# Designing a minibinder for pantoate–beta-alanine ligase

The target is pantoate–beta-alanine ligase from an Actinomycetes bacterium.

Target sequence: MRVVRTVDEMTQVALSHKVGLVPTMGAFHPGHLSLMRAARAECETVVVSLFVNPAQFGASEDLELYPRDEERDARLAAEAGVDVLFVPSAEEMYPKGFGTWVEVEEVGGEAAARPGHFRGVATVCVKLFDIIRPDVAFFGQKDGQQAAVLRRVVRDLNLAVELRVLPTVRDVDGLALSSRNVHTCSGV

Starting binder sequence: GSLTRREANEKYKEIPKEKMDIYYEIDKKFDYTKPGAKEKLKKELEKYLTEEEIKIILSFMDYNWM

Predicted structure:
Amino acid sequence: MRVVRTVDEMTQVALSHKVGLVPTMGAFHPGHLSLMRAARAECETVVVSLFVNPAQFGASEDLELYPRDEERDARLAAEAGVDVLFVPSAEEMYPKGFGTWVEVEEVGGEAAARPGHFRGVATVCVKLFDIIRPDVAFFGQKDGQQAAVLRRVVRDLNLAVELRVLPTVRDVDGLALSSRNVHTCSGV
Amino acid sequence: GSLTRREANEKYKEIPKEKMDIYYEIDKKFDYTKPGAKEKLKKELEKYLTEEEIKIILSFMDYNWM
């Protein structure tokens, strides 16, 4: 596994098609590892981004309290068969004078409770997609709103990346598959 | 009940790294396509982690995908 820390180096890495990207904020949990396994099964090259994105944290949210363990995350990524771990600094992703944002309109629910959150998510994802140029990007099914935001971004900006939204393993009331499938729904 | 995002993030840091490593070794070998997979996984994890630790991990997963 190669660890890459700068945008310039990441753009210079030769990636064999099909390229899969798993965007993360690190502190890997079983859901992240599930996405890495899915990317390994579908793609020739697996890239994981490890970046605690300050742009998706509100002023009242504790960015500093977010758990960080890069050494453990790198070990887990290597064991999952990840080819490239991209670990940029905040200064690499958002240099002085950075002033461009991707906003997705009319997102209710979590967007109302966390102002600017999805703008931060949309912006970092567009940046990662242009830096890494994946054929496929893999995301967990969170609260459904993040997936809807990212689908709008890809559609409205005509991005070449395909999105894979995978169900997560949860407690007994969690959904392994979306409600449109023949399997059990949430609320059990 | 459910942990808040802040509580999940704070409590997740307190889980011993050795227990997190056991969780991942069990999880990566587990076949989620089998009937009763979640109950079997929970029962296996309870040999090494407390119910509270498992709850913290599941809550952290719900809040922190990216």
């Amino acid at each position: 596994m190669r660890v890459v820390r700068t945008v310039d180096e990441m753009t210079q890495v030769a990636l064999s098609h099909k390229v899969g990207l798993v965007p993360t904020m690190g502190a890997f949990h079983p859901g992240h590892l599930s996405l890495m396994r899915a990317a390994r099964a579908e793609c020739e090259t697996v890239v994981v981004s490890l970046f605690v994105n300050p742009a998706q944290f509100g002023a009242s949210e504790d960015l500093e309290l977010y758990p960080r363990d890069e050494e453990r995350d790198a070990r887990l990524a290597a064991e999952a068969g990840v080819d490239v771990l991209f670990v940029p600094s905040a200064e690499e992703m958002y240099p002085k004078g950075f002033g461009t944002w991707v906003e997705v309109e009319e997102v209710g629910g979590e967007a109302a409770a966390r102002p600017g959150h999805f703008r931060g998510v949309a912006t970092v994802c567009v940046k990662l997609f242009d830096i890494i140029r994946p054929d496929v990007a893999f995301f967990g099914q969170k609260d459904g709103q993040q997936a809807a935001v990212l689908r709008r971004v890809v559609r409205d900006l005509n991005l070449a990346v395909e999105l894979r939204v995978l169900p997560t393993v949860r407690d007994v009331d969690g959904l392994a598959l979306s409600s449109r499938n023949v399997h059990t729904c949430s609320g059990v | 009940g459910s942990l808040t995002r802040r509580e999940a993030n704070e409590k997740y840091k307190e889980i011993p790294k050795e227990k997190m490593d056991i969780y991942y070794e069990i999880d990566k070998k587990f076949d989620y396509t089998k009937p009763g997979a979640k109950e079997k996984l929970k029962k296996e994890l309870e040999k090494y982690l407390t119910e509270e630790e498992i709850k913290i991990i599941l809550s952290f997963m719900d809040y922190n995908w990216m």

Every complex described here is a computer model, and every binding outcome is a prediction drawn from those models rather than a measurement.

## Design 1: p.Lys13Glu

Is the binder predicted to bind worse after p.Lys13Glu than its parent, the best design so far?

Result: Yes, it is predicted to bind worse. In the parent, here the starting binder, Lys13 in helix 1 hydrogen-bonds to the backbone of target Leu65 and lies against Leu65, Tyr66 and Pro67. Glutamate cannot donate that bond, which may explain the decline, but the variant's placement is too uncertain to read its contacts. Lys13 stays.

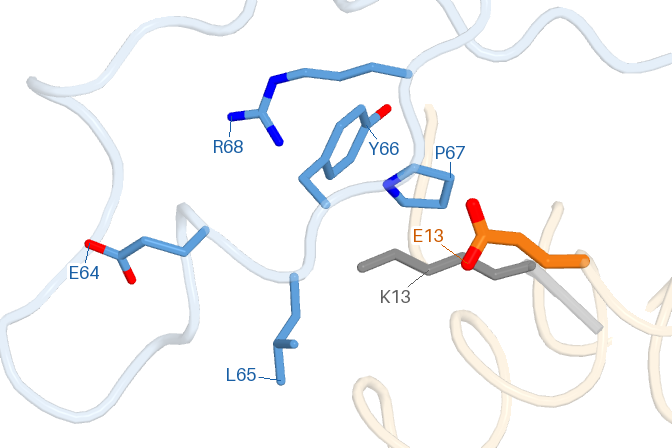
Binder p.Lys13Glu near target Leu65, Tyr66 and Pro67, with the old side chain gray, the new one orange and target residues blue. The close-ups each come from a single predicted structure, whose polar contacts are dashed; some don't hold up in repeat predictions, and the text doesn't count them.

## Design 2: p.Trp65Leu

If you tried p.Trp65Leu in the binder, what would you anticipate for binding?

Result: A predicted decline. Trp65, in the binder's C-terminal loop, rests against target His29, Gly31, Leu35, Gly140 and Thr168, and its backbone hydrogen-bonds to His32. Leucine is probably too small to cover the same surface, although no reliable model of this complex emerges to confirm it. Trp65 stays.

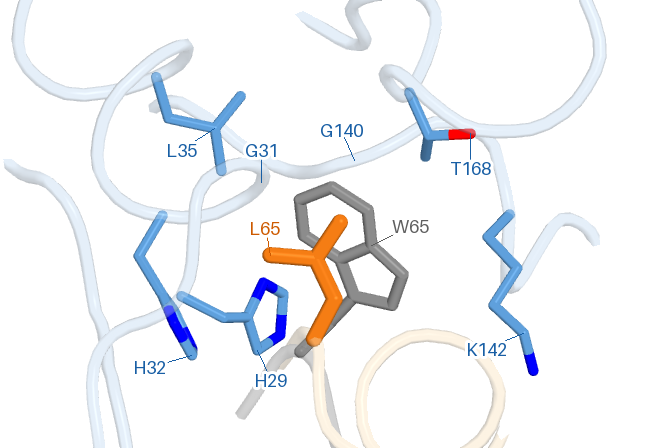
Binder p.Trp65Leu among target His29, Gly31, His32, Leu35, Gly140 and Thr168.

## Design 3: p.Asp27Met

What does p.Asp27Met do to the interaction with the target?

Result: It greatly tightens the predicted interaction. Asp27, in binder helix 2, touches target Pro30 and forms a salt bridge with Arg37. Methionine gives up that bridge and settles against target His29, Pro30, Leu33 and Leu76. A flexible, nonpolar side chain seems to suit this largely hydrophobic patch better than a carboxylate.

The binder also shifts, so the gain may not be wholly local. Binder Lys28 picks up a backbone hydrogen bond to target Arg37 and contact with Leu76, while binder Tyr12 loses its hydrogen bond to target Phe28 and binder Asp21 its salt bridge with target Arg75. This design becomes the parent.

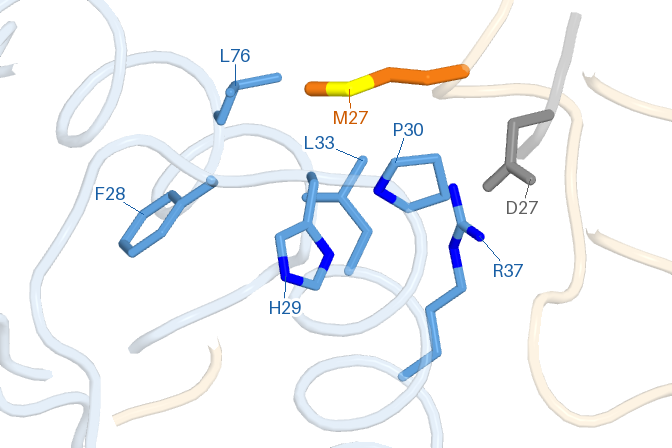
Binder p.Asp27Met beside target His29, Pro30, Leu33, Arg37 and Leu76.

## Design 4: p.Asn64His

Does p.Asn64His make this a worse binder than the parent in the models?

Result: Yes, predicted binding is weaker. In the binder's C-terminal loop, both asparagine and histidine contact target Tyr66 and hydrogen-bond through their backbone to target His29. The neighboring binder Trp65, however, loses touch with target Leu35. The bulkier ring may disturb how the loop sits. Asn64 stays.

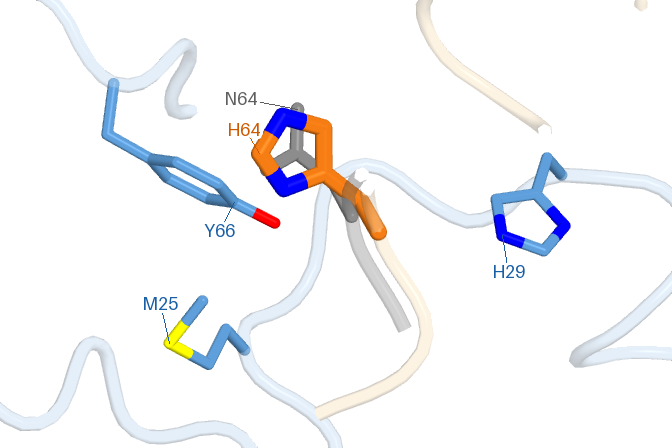
Binder p.Asn64His near target Met25, His29 and Tyr66.

## Design 5: p.Met20Gly

What outcome for binding would you expect from p.Met20Gly?

Result: A decline in modeled binding. Position 20, in binder helix 2, only grazes target Arg72 with either residue. Nearby, binder Asp21 loses its salt bridge with Arg72, and binder Lys17 is no longer close to that like charge. Glycine tends to destabilize helices, so the cost may come from a less steady helix 2. Met20 stays.

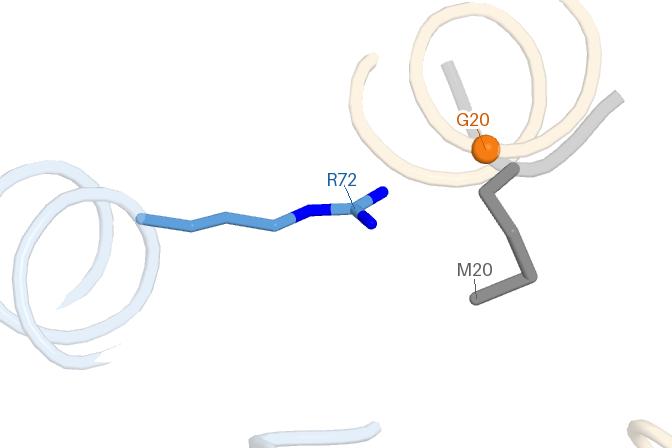
Binder p.Met20Gly near target Arg72.

## Design 6: p.Lys13Glu with Met27 in place

Say what p.Lys13Glu does to the interaction now that the parent carries Met27.

Result: It greatly loosens the predicted interaction. Binder Glu13 still touches target Pro67, but lysine's hydrogen bond to the Leu65 backbone and its packing against that residue are gone. Binder Tyr23 also comes away from target Pro30. A backbone carbonyl needs a donor, so a shorter, negative side chain is probably a poor partner. Lys13 stays.

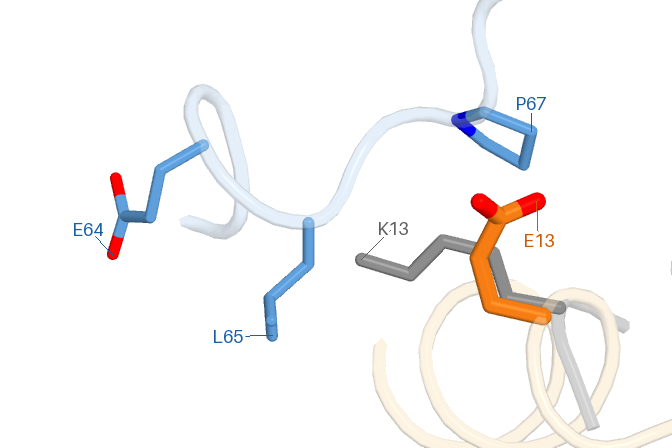
Binder p.Lys13Glu beside target Glu64, Leu65 and Pro67.

## Design 7: p.Lys13Ser

Is the binder expected to bind worse than the parent after p.Lys13Ser?

Result: Yes, it is expected to bind worse, though the drop is smaller than with glutamate. Serine merely brushes target Leu65 and Pro67 and makes no hydrogen bond to Leu65. Elsewhere, binder Asn64 gains hydrogen bonds to the backbone of target Gly26 and Ala27, and binder Phe60 leaves target His29. Serine can donate a hydrogen bond, so lysine's reach appears to matter too. Lys13 stays.

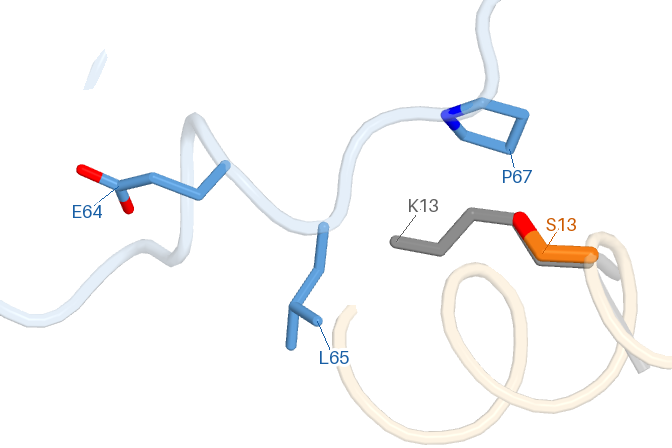
Binder p.Lys13Ser beside target Glu64, Leu65 and Pro67.

## Design 8: p.Asn9Trp

If you put p.Asn9Trp into the binder, how would you expect binding to respond?

Result: With a predicted decline. Asn9, in binder helix 1, has only glancing contact with target Leu65, Tyr66 and Pro67. Tryptophan packs against these and Phe57, while binder Asn64 gains hydrogen bonds to target Gly26 and Tyr66. The contacts do not explain the outcome, and they show that touching more of the target is no guarantee of improvement. Asn9 stays.

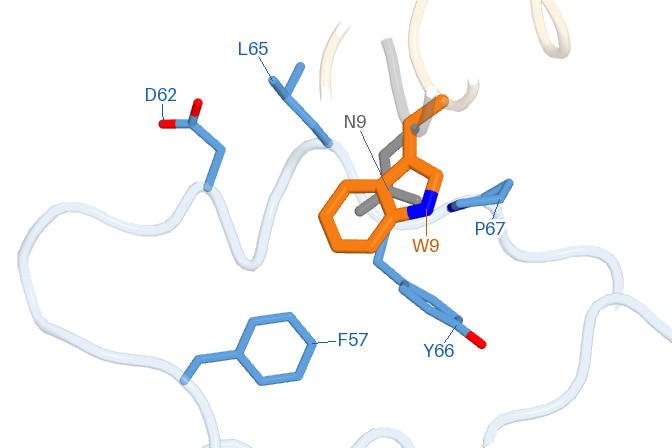
Binder p.Asn9Trp near target Phe57, Leu65, Tyr66 and Pro67.

## Design 9: p.Tyr24Trp

How does p.Tyr24Trp affect the interaction with the target?

Result: The interaction is predicted to hold. Tyr24, in binder helix 2, lies against target Arg72 and Leu76, and tryptophan keeps only the Arg72 contact. Either aromatic ring can plausibly rest along an arginine side chain, and the larger one brings no evident advantage. The parent keeps Tyr24.

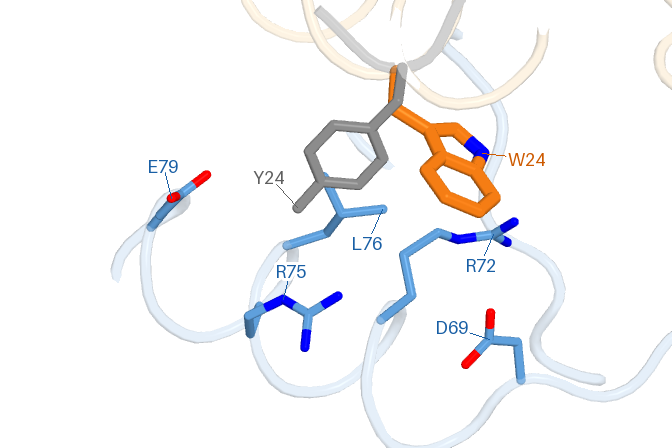
Binder p.Tyr24Trp near target Arg72, Arg75 and Leu76.

## Design 10: p.Met66Glu

Is predicted binding worse after p.Met66Glu than in the parent?

Result: Yes, it is predicted to be far worse. Met66, the binder's last residue, nestles among target Pro23, Cys125, Phe139 and Gln146, with a backbone hydrogen bond to Gln56. Glutamate trades all of this for contact with target Met25 and a backbone hydrogen bond to His32. Farther off, binder Lys13 and Tyr32 lose their hydrogen bonds to target Leu65 and Ser34. This mostly nonpolar pocket probably disfavors a buried charge. Met66 stays.

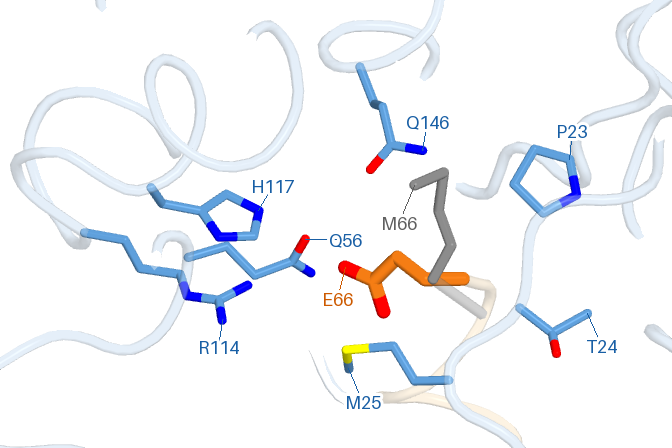
Binder p.Met66Glu near target Pro23, Met25, Gln56 and Gln146.

## Design 11: p.Glu39Arg

What would you anticipate for binding if you tried p.Glu39Arg?

Result: Essentially no predicted change. Glu39, in binder helix 3, just skims target Arg180, and arginine makes no lasting contact with the target. Reversing a charge seems to cost little when it has no close partner. The parent keeps Glu39.

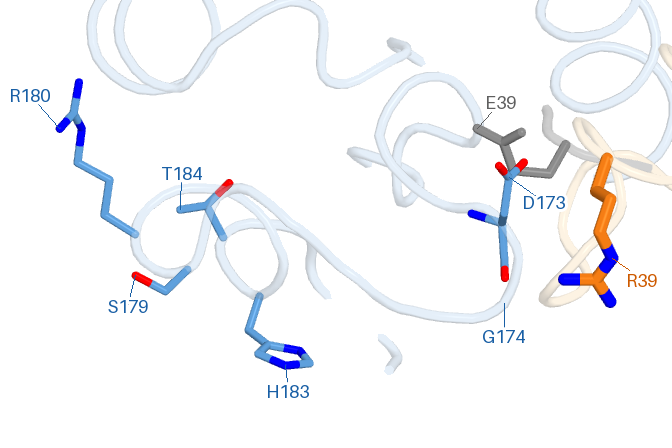
Binder p.Glu39Arg near target Asp173, Arg180 and His183.

## Design 12: p.Glu39Asp

Say what p.Glu39Asp does to the interaction with the target.

Result: Nothing notable; the modeled interaction holds. Aspartate keeps the negative charge on a shorter side chain and loses the faint contact with target Arg180. Binder Tyr23 also leaves target Pro30, at no apparent cost. Position 39 again looks peripheral, and Glu39 stays.

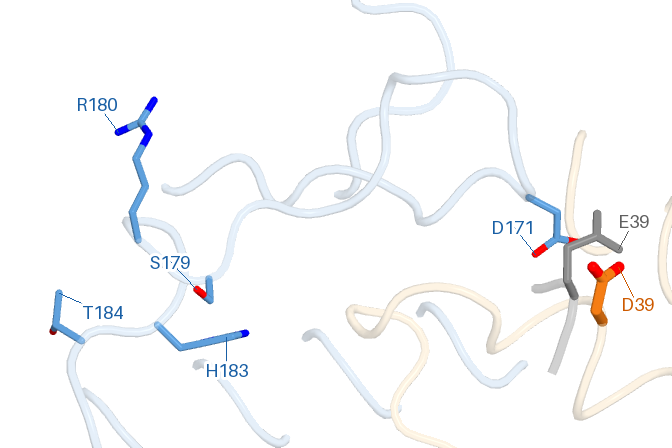
Binder p.Glu39Asp near target Asp171, Arg180 and His183.

## Design 13: p.Phe60Trp

Does the binder bind worse than the parent in the models after p.Phe60Trp?

Result: Yes, it is predicted to bind worse. Phe60, in binder helix 4, fits against target Ala27, His29, Tyr66 and Pro67. Tryptophan loses Tyr66 while keeping the others, and binder Arg5 no longer packs against target Arg114. The larger ring may fit less well between these target loops. Phe60 stays.

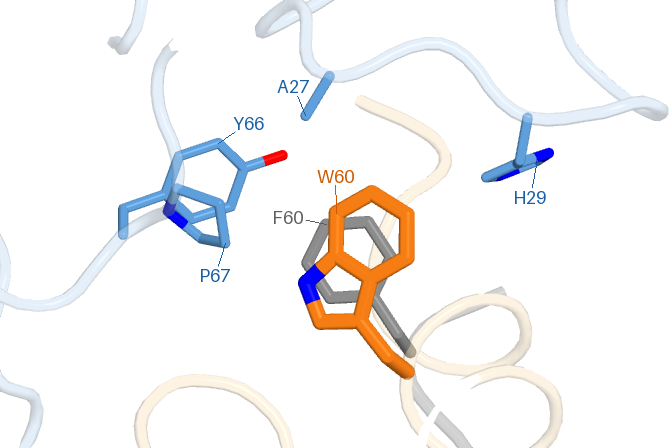
Binder p.Phe60Trp among target Ala27, His29, Tyr66 and Pro67.

## Design 14: p.Leu41Ala

If you made the replacement p.Leu41Ala, what outcome for binding would you expect?

Result: A large predicted decline. Leu41, in binder helix 3, only lightly touches target Pro30, and alanine has no persistent target contact. The binder shifts, and its Met27 comes off target His29, Leu33 and Leu76. A regained salt bridge between binder Asp21 and target Arg75 does not compensate. Leu41 probably supports the binder's own packing and thereby positions Met27, and it stays.

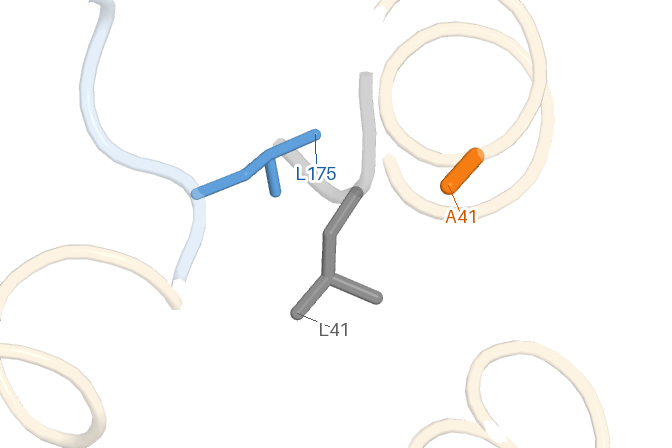
Binder p.Leu41Ala with target Leu175, the parent binder being overlaid on the variant's pose.

## Design 15: p.Tyr32Met

What does p.Tyr32Met do to the interaction with the target?

Result: It tightens the predicted interaction. In the loop after binder helix 2, tyrosine and methionine alike lie against target Pro30, Gly31 and Val169 and hydrogen-bond through their backbone to Ser34. The unchanged contacts leave the gain unexplained, though a flexible side chain might follow this surface more closely than a rigid ring. This design becomes the parent, carrying both Met27 and Met32.

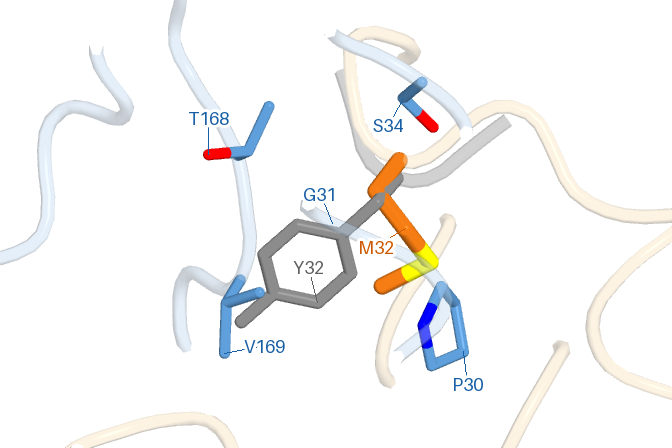
Binder p.Tyr32Met beside target Pro30, Gly31, Ser34 and Val169.

## Design 16: p.Met66Leu

Is this predicted to be a worse binder than the parent after p.Met66Leu?

Result: No, it is predicted to bind about the same. At the binder's C terminus, leucine keeps the contacts with target Pro23 and Phe139 and the backbone hydrogen bond to Gln56, exchanging Cys125 and Gln146 for Thr24. Binder Asp62 gains contact with target Lys142, and binder Asn64 a backbone hydrogen bond to target His32. Set beside glutamate, this suggests that nonpolar character matters more here than exact shape. The parent keeps Met66.

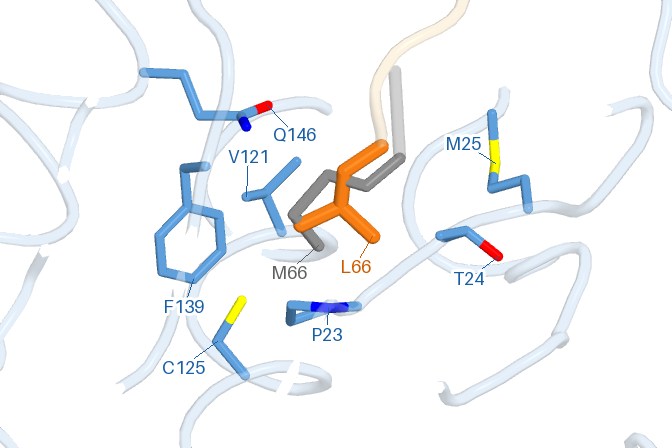
Binder p.Met66Leu among target Pro23, Thr24, Cys125, Phe139 and Gln146.

## Design 17: p.Leu41Phe

What outcome for binding would you anticipate from p.Leu41Phe?

Result: Essentially no change in predicted binding. In the current parent, Leu41 in helix 3 rests on target Pro30, and phenylalanine does likewise. Together with the alanine result, this suggests that the position needs hydrophobic bulk, which either residue supplies. The parent keeps Leu41.

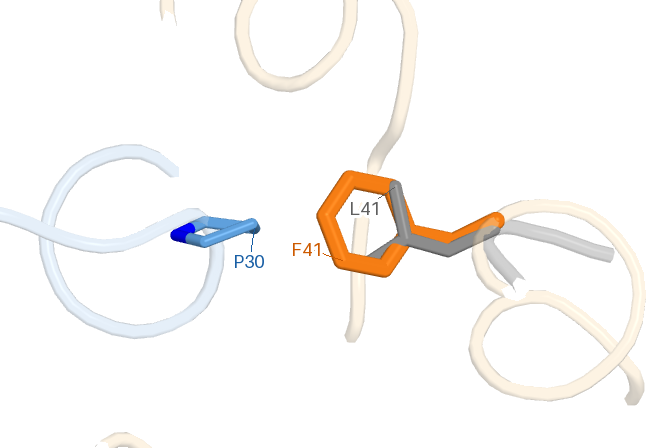
Binder p.Leu41Phe beside target Pro30.

## Design 18: p.Glu39Phe

Say how p.Glu39Phe affects the interaction with the target.

Result: The predicted interaction is much as before. Binder Glu39 has no stable target contact in this parent, whereas phenylalanine reaches target Val172. That nonpolar contact, apparently at the rim of the interface, brings no clear benefit. Glu39 stays.

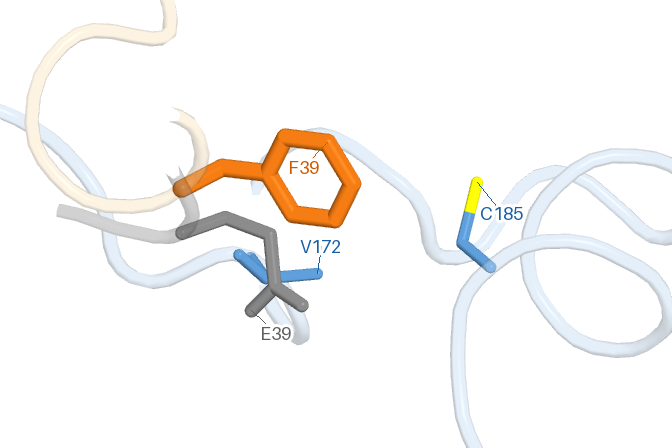
Binder p.Glu39Phe near target Val172 and Cys185.

## The best design overall

Design 15, with p.Asp27Met and p.Tyr32Met, is the best of the series. It is predicted to bind far better than the starting binder, and its interface is modeled with confidence.

Final binder sequence: GSLTRREANEKYKEIPKEKMDIYYEIMKKFDMTKPGAKEKLKKELEKYLTEEEIKIILSFMDYNWM

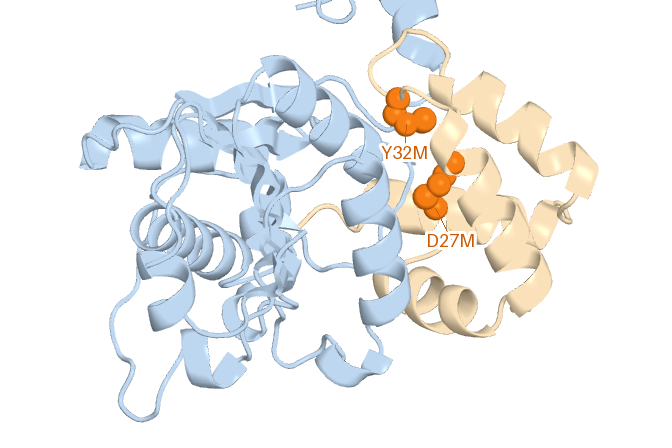
The whole final complex, with the target pale blue, the binder pale orange and the side chains that differ from the start shown as orange spheres.

## What this target wants from a binder

The predictions favor nonpolar side chains around target Pro30. Methionine is preferred to aspartate at binder position 27, facing target His29, Pro30 and Leu33, and to tyrosine at position 32, facing target Pro30, Gly31 and Val169. Binder position 41 appears to need bulk, from leucine or phenylalanine.

At the binder's C terminus, the models favor Asn64, Trp65, and methionine or leucine at position 66 for the pocket lined by target Pro23 and Phe139. Along the target's Leu65–Pro67 stretch, they favor binder Phe60 and the long hydrogen-bond donor Lys13. Binder position 24 accepts tyrosine or tryptophan against target Arg72, and position 39 tolerates every residue tried.

The predictions argue most strongly against glutamate at binder position 13 or 66 and alanine at 41. They also disfavor shrinking Lys13 to serine or Trp65 to leucine, placing glycine at 20, and adding bulk with tryptophan at 9 or 60 or histidine at 64.